Target, a MarR family DNA-binding transcriptional regulator from Streptosporangiaceae: MGWEQDLGEADRMWRTYIEMAKHLNSHLQQHLQREYDLSAADFEVLVRLTESKRREMPVAELAAATQWEKSRLSHQLTRMVQRGLVERVDTDDRRYPDVRLTDKGYAAINQAVPEHTKMVHALFIDVLGHERLAGFAEACADVLRTLDEHREHDCPL

Starting design, an 89-residue minibinder: SKKNLSSERIITALGFFIRVVEHRIKHGGGNKDQLEEALKEVEALKAEAKEAGDDPEALQKIYEKIKELAKKYNNFFIFMLLQIVLAMI

Predicted complex (target, then binder):
Amino acid sequence: MGWEQDLGEADRMWRTYIEMAKHLNSHLQQHLQREYDLSAADFEVLVRLTESKRREMPVAELAAATQWEKSRLSHQLTRMVQRGLVERVDTDDRRYPDVRLTDKGYAAINQAVPEHTKMVHALFIDVLGHERLAGFAEACADVLRTLDEHREHDCPL
Amino acid sequence: SKKNLSSERIITALGFFIRVVEHRIKHGGGNKDQLEEALKEVEALKAEAKEAGDDPEALQKIYEKIKELAKKYNNFFIFMLLQIVLAMI
Repeated sequence: MGWEQDLGEADRMWRTYIEMAKHLNSHLQQHLQREYDLSAADFEVLVRLTESKRREMPVAELAAATQWEKSRLSHQLTRMVQRGLVERVDTDDRRYPDVRLTDKGYAAINQAVPEHTKMVHALFIDVLGHERLAGFAEACADVLRTLDEHREHDCPL
Repeated sequence: SKKNLSSERIITALGFFIRVVEHRIKHGGGNKDQLEEALKEVEALKAEAKEAGDDPEALQKIYEKIKELAKKYNNFFIFMLLQIVLAMI
């Protein structure tokens, strides 16, 4: 009898987490679009390129980093090239060019990051405070480890 | 300066950083050399925290080093993760 009630409570907690994550991400994305003319997809590509050496990354590596399908990334990059945020760079392997951050793209991400960070603090980090944030952070790390173990050990799930 | 610093909290927060960065390295993307350098620096800070015990002056110095580390890298992932680390402390 208790397990059925416990499953109901866990299900409600899971749905609350999903709803919170969806609304938080939607709010942050709307702010990026409104204030900086950057979609969430723009932001992720720009961030990954800023994190790479020479602000340049093979397209195959960028696809892996974003976990996007190649066609989705290709369409996104084409739009970003048209906006002057990134550029395609020829390499020795013509099938797999590099993508590089332009000066305009670099300026765009550097303008957006400070305000994005302030919103993450105001809407999530500061709401939780250090004690609840620490508990949540450890829980997230545990789930990430479980996902890694699941992929490596042929878990039936 | 930050009051009520705890060696245990600092060790826990830095341990979290290490676990998440190791996961990021395993799944690729970004500047692996920079992530590995950050791991070495954070491991050293974690060791300092263990040696410091509850010495308030030593813990404050470690806290300030973490804040400086958060500014060192032009890497959004490291920067945001260290913001979370600082908030956990």

The site is mostly helical. Binder helix 1 runs along target A137, A141 and L144, beside acidic D142, D148 and E152. Binder helix 4 covers a largely nonpolar surface that includes target F43, V47, V113, T117 and L133.

All structures and binding effects here are computed, and confirming them would take experiments. Each round changes the reference, the best design so far, beginning with the starting design.

## Round 1

Problem: What does T12->K + M88->Y do to the binder?

Solution: Predicted affinity decreases sharply, so the reference stands. Binder T12 rests against target E138, and binder M88 against target L133, A134 and A137. The variant cannot be placed reliably, leaving no new contacts to explain the loss.

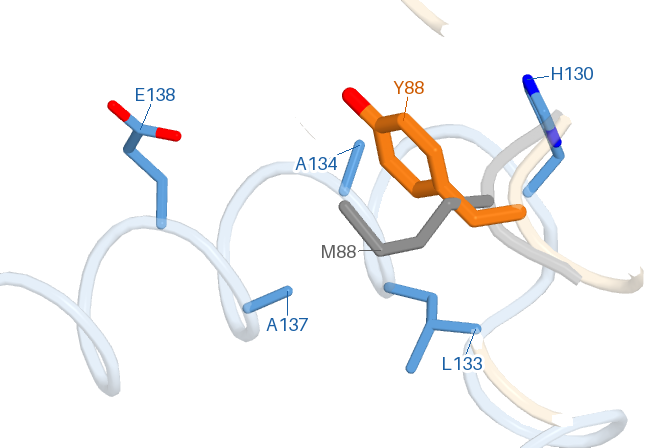
M88->Y is shown with the old side chain gray, the new one orange, and target residues including L133, A134 and A137 blue. These views use one predicted model apiece and draw its polar contacts as dashes; some don't hold up in repeat predictions, and the text doesn't count them.

## Round 2

Problem: How does F76->Y + Q83->S fare in helix 4?

Solution: The pair is predicted to strengthen binding and becomes the reference. Binder Y76 keeps the ring contacts with target F43, V47 and V113, though not H116. Where Q83 only grazes target H121, the shorter S83 forms a hydrogen bond, and binder I84 gains contact with target I125. That bond may help, but neither change is tested alone.

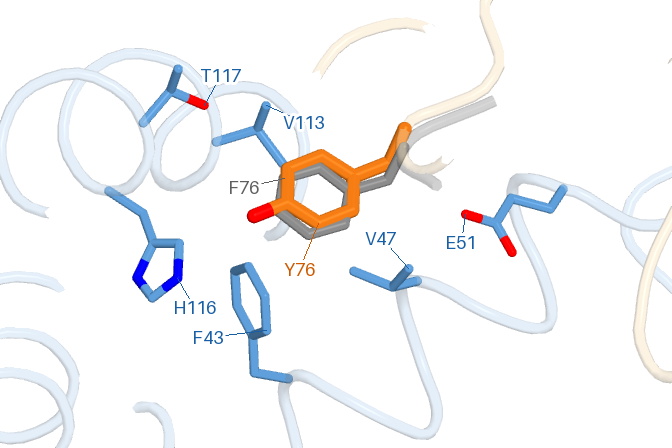
F76->Y appears among target F43, V47, V113 and H116.

## Round 3

Problem: What follows from Y76->W + M88->E?

Solution: The variant underperforms badly in silico and is dropped. It has no dependable bound model, so explanations are tentative. Tryptophan may crowd the tyrosine's place against target F43, V47 and V113, while glutamate would bring charge to methionine's nonpolar patch around target L133.

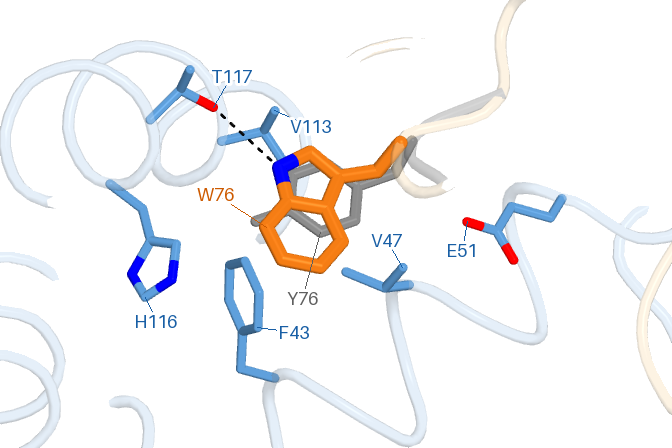
Y76->W is drawn with target F43, V47 and V113.

## Round 4

Problem: How does Y76->Q + A87->K compare with the reference?

Solution: It is computed to be unfavorable and is not kept. Binder Q76 retains target V113 but loses F43 and V47, and binder N75 leaves target E51. Unlike the barely engaged A87, binder K87 hydrogen-bonds to target H121, contacts I125 and forms a salt bridge with D126. These additions may be too little to replace the aromatic packing.

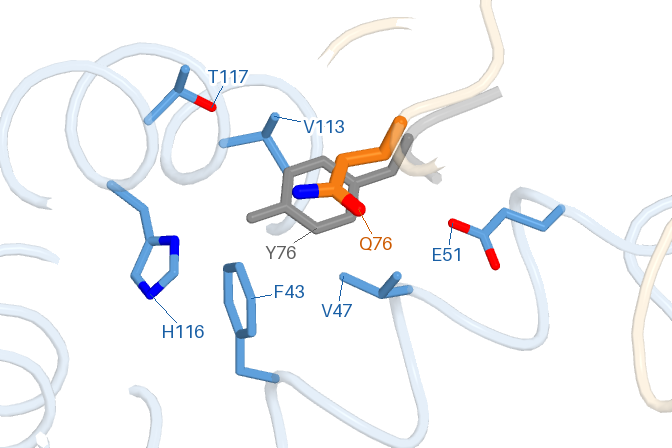
Y76->Q is shown beside target F43, V47 and V113.

## Round 5

Problem: What happens with F16->N + F79->I, in helices 1 and 4?

Solution: Binding is predicted to weaken greatly, and the reference stays. Binder F16 covers target A137 and A141, whereas N16 keeps only A137, adding a hydrogen bond to its backbone. Binder I79 loses the hold F79 has on target T117. Broad rings probably cover these small target side chains better.

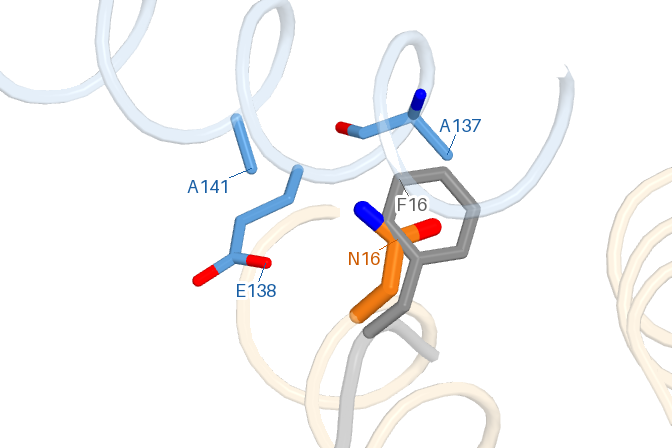
F16->N faces target A137, E138 and A141.

## Round 6

Problem: What is the effect of Y76->M + M80->N?

Solution: Predicted affinity decreases steeply, so both are discarded. Binder M76 keeps target V113 but trades F43 and V47 for T50. Binder M80 lies against target T117 and V120, while the shorter, polar N80 only brushes T117. Binder F79, S83 and I84 also lose contacts, suggesting that helix 4 sits less well despite gains at K26 and F77.

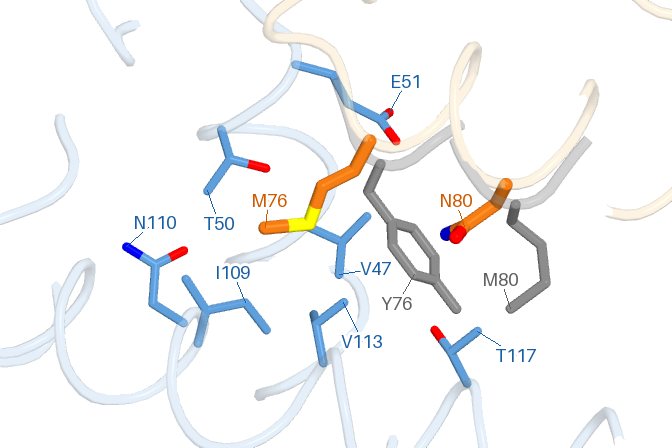
Y76->M + M80->N appears with target V47, T50, V113 and T117.

## Round 7

Problem: How does the design respond to N75->Y + S83->L?

Solution: The pair is computed to be highly unfavorable and is set aside. In the reference, binder loop residue N75 touches target E51, and binder S83 hydrogen-bonds to target H121. Leucine's side chain cannot make that bond, but the variant's placement is too uncertain to establish a cause.

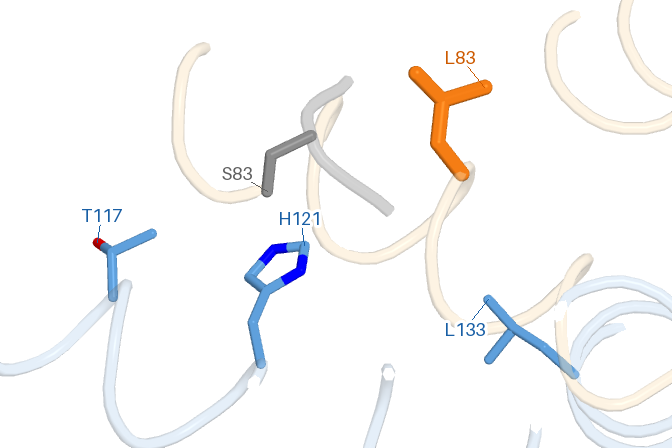
S83->L is laid onto the earlier design's pose near target T117, H121 and L133.

## Round 8

Problem: What does the helix 1 charge reversal R19->E do?

Solution: Predicted affinity is essentially unchanged, and R19 stays. Binder E19 turns a like-charge encounter with target R145 into a salt bridge but gives up contact with target A141. Binder R9 also loses its hydrogen bond to target H130, so gains and losses may cancel.

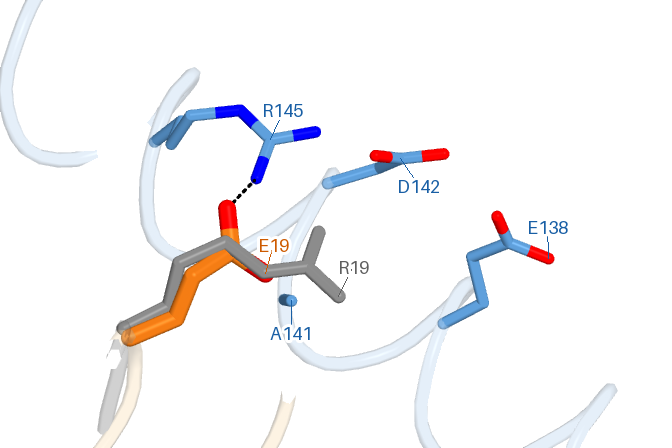
R19->E is drawn beside target A141, D142 and R145.

## Round 9

Problem: Where does R24->Q + Y76->Q leave the design?

Solution: It is predicted to diminish binding severely, and the reference holds. Binder R24 forms a salt bridge with target E51 despite lying near target R48, while Q24 merely skims R48. Binder Q76 keeps target V47 and V113 and makes a backbone hydrogen bond to E51, but loses F43. Removing the salt bridge and the ring may both matter.

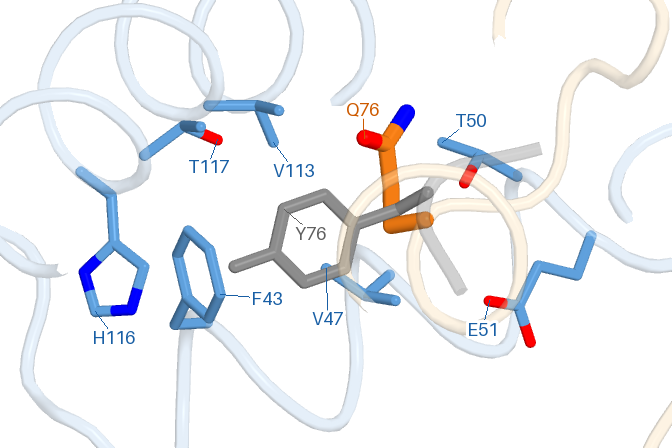
Y76->Q sits among target F43, V47, E51 and V113.

## Round 10

Problem: What comes of H27->N in helix 1?

Solution: This change outperforms the reference in silico and is carried forward. Binder N27 preserves histidine's hydrogen bonds to target D148 and R151 without pressing against them, and binder K26 gains packing with target E152. A smaller polar group may fit this charged area more easily.

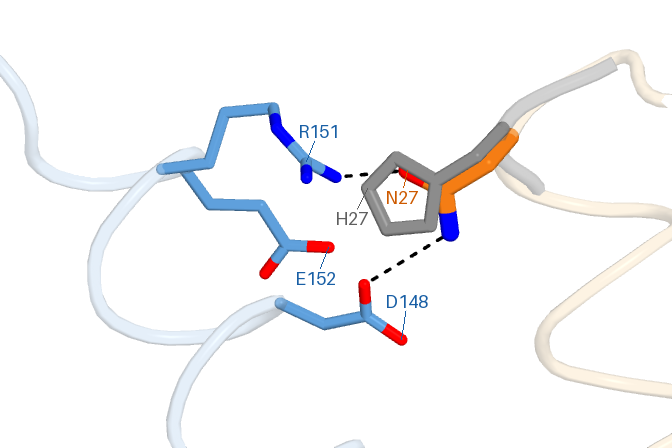
H27->N is shown with target D148, R151 and E152.

## Round 11

Problem: How does R9->A + R19->E perform?

Solution: Predicted affinity decreases, and neither change is kept. Binder A9 loses arginine's contact with target H130. Binder E19 still touches target A141 but swaps this reference's salt bridge to D142 for one to R145. Round 8 points toward R9->A as the cost, although R19->E is neutral there in a different background.

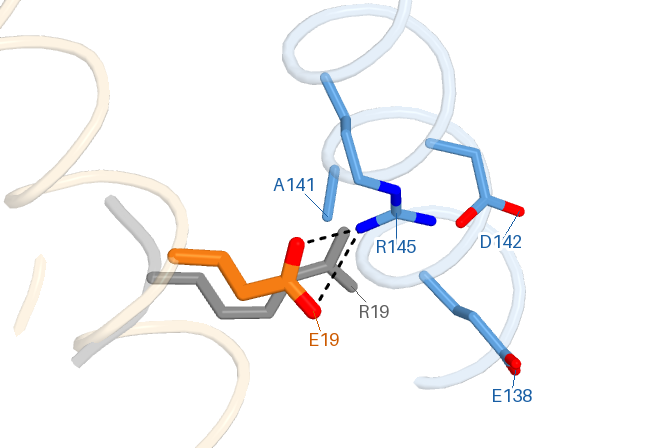
R19->E appears near target A141, D142 and R145.

## Round 12

Problem: What does M88->L do near the binder's end?

Solution: It is computed to be about neutral, so M88 remains. Leucine covers the same target L133, A134 and A137 and adds a backbone hydrogen bond to target H130, while binder I84 loses target L133. The patch seems to accept either nonpolar side chain.

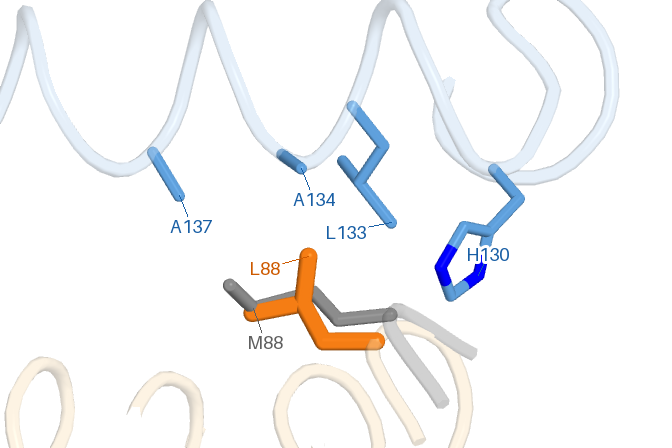
M88->L is drawn with target H130, L133, A134 and A137.

## Round 13

Problem: What results from I84->L + A87->R?

Solution: The pair is predicted to weaken binding substantially and is dropped. Binder L84 keeps target L133 but loses I125. Binder R87 reaches target H121, I125 and D126 much as K87 does in round 4, while binder S83 loses its hydrogen bond to H121. Arginine may compete for that histidine, or isoleucine's shape may matter.

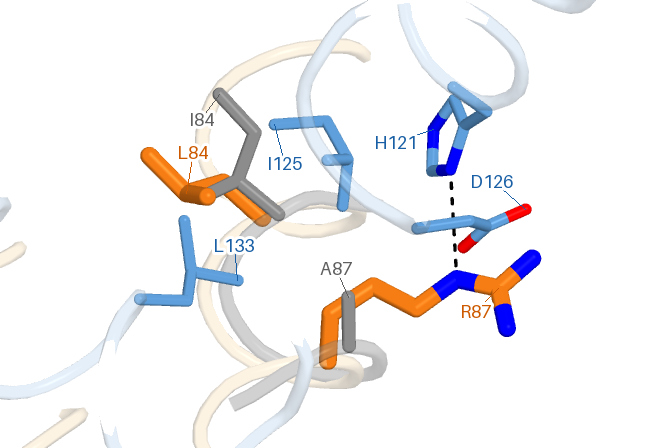
I84->L + A87->R appears beside target H121, I125, D126 and L133.

## Round 14

Problem: How does R24->Y + Y76->L turn out?

Solution: It underperforms in silico, leaving the reference in place. Binder Y24 contacts and hydrogen-bonds to target R48 and E51, but the salt bridge is gone. Binder L76 touches target T50, I109 and V113, giving up F43, V47 and the hydrogen bond to H116 seen in this reference. Either loss could contribute.

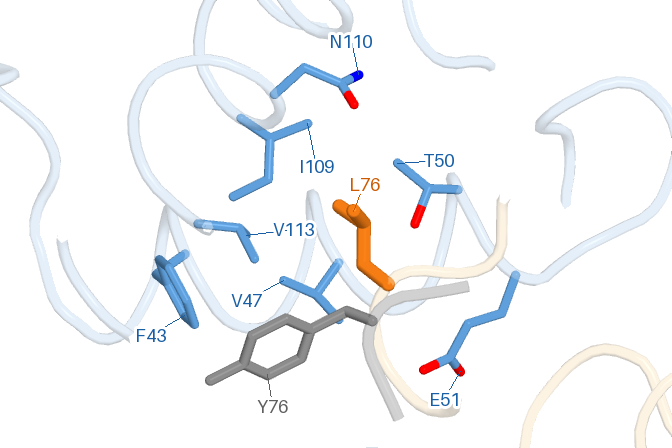
Y76->L is shown among target F43, V47, T50, I109 and V113.

## Round 15

Problem: What happens with V20->M + H23->R in helix 1?

Solution: Together they are predicted to boost binding, and both are kept. Binder M20 reaches target A141, whereas V20 has no stable contact. Binder R23 stays against target L144 and replaces histidine's hydrogen bond to D148 with a salt bridge, though binder N27 loses its own bond to D148. Added packing and charge pairing are both plausible causes.

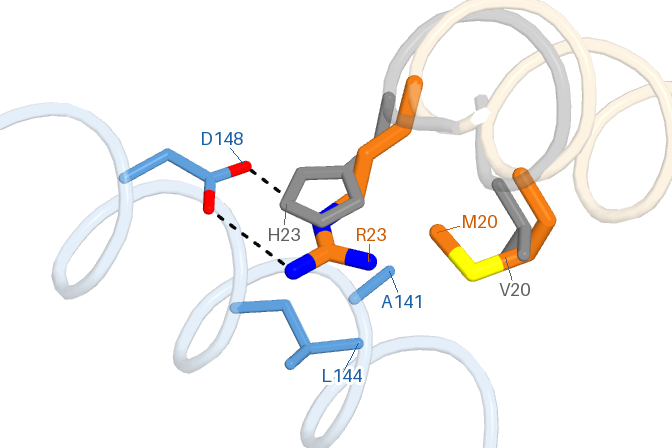
V20->M + H23->R is drawn with target A141, L144 and D148.

## The overall best design

The best design carries V20->M + H23->R + H27->N + F76->Y + Q83->S and far outperforms the start in silico, with a confidently modelled interface.

Its sequence: SKKNLSSERIITALGFFIRMVERRIKNGGGNKDQLEEALKEVEALKAEAKEAGDDPEALQKIYEKIKELAKKYNNYFIFMLLSIVLAMI

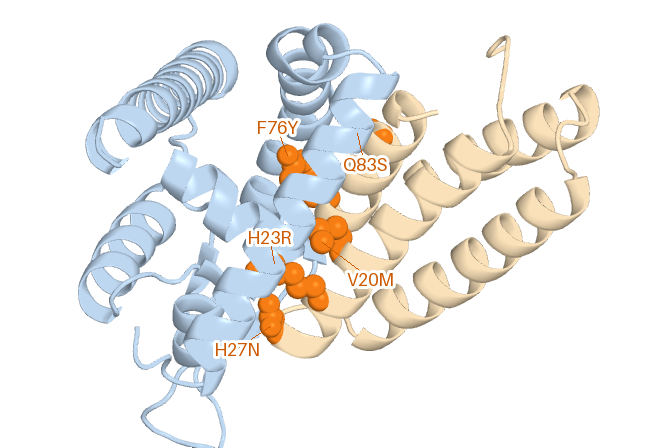
The final complex shows the target in pale blue and the binder in pale orange, with side chains that differ from the start as orange spheres.

## What this target wants

On binder helix 4, the predictions favor tyrosine at 76 against target F43, V47 and V113, and a small hydrogen-bonding residue at 83 for target H121. Nonpolar F79, M80 and I84 complete this face, with methionine or leucine at 88.

On binder helix 1, they favor an aromatic at 16 and a long nonpolar residue at 20 over target A141. Arginines at 23 and 24 pair with target D148 and E51, and arginine at 9 rests on target H130. Asparagine is preferred to histidine at 27, while 19 can tolerate either charge.

The predictions disfavor variants that remove or enlarge the ring at 76, put polar residues at 16, 80 or 88, or add a long basic residue at 87. Those warnings all come from paired changes, so each residue's share is uncertain. Across these pairs, new polar contacts repeatedly fail to rescue designs that give up existing nonpolar packing.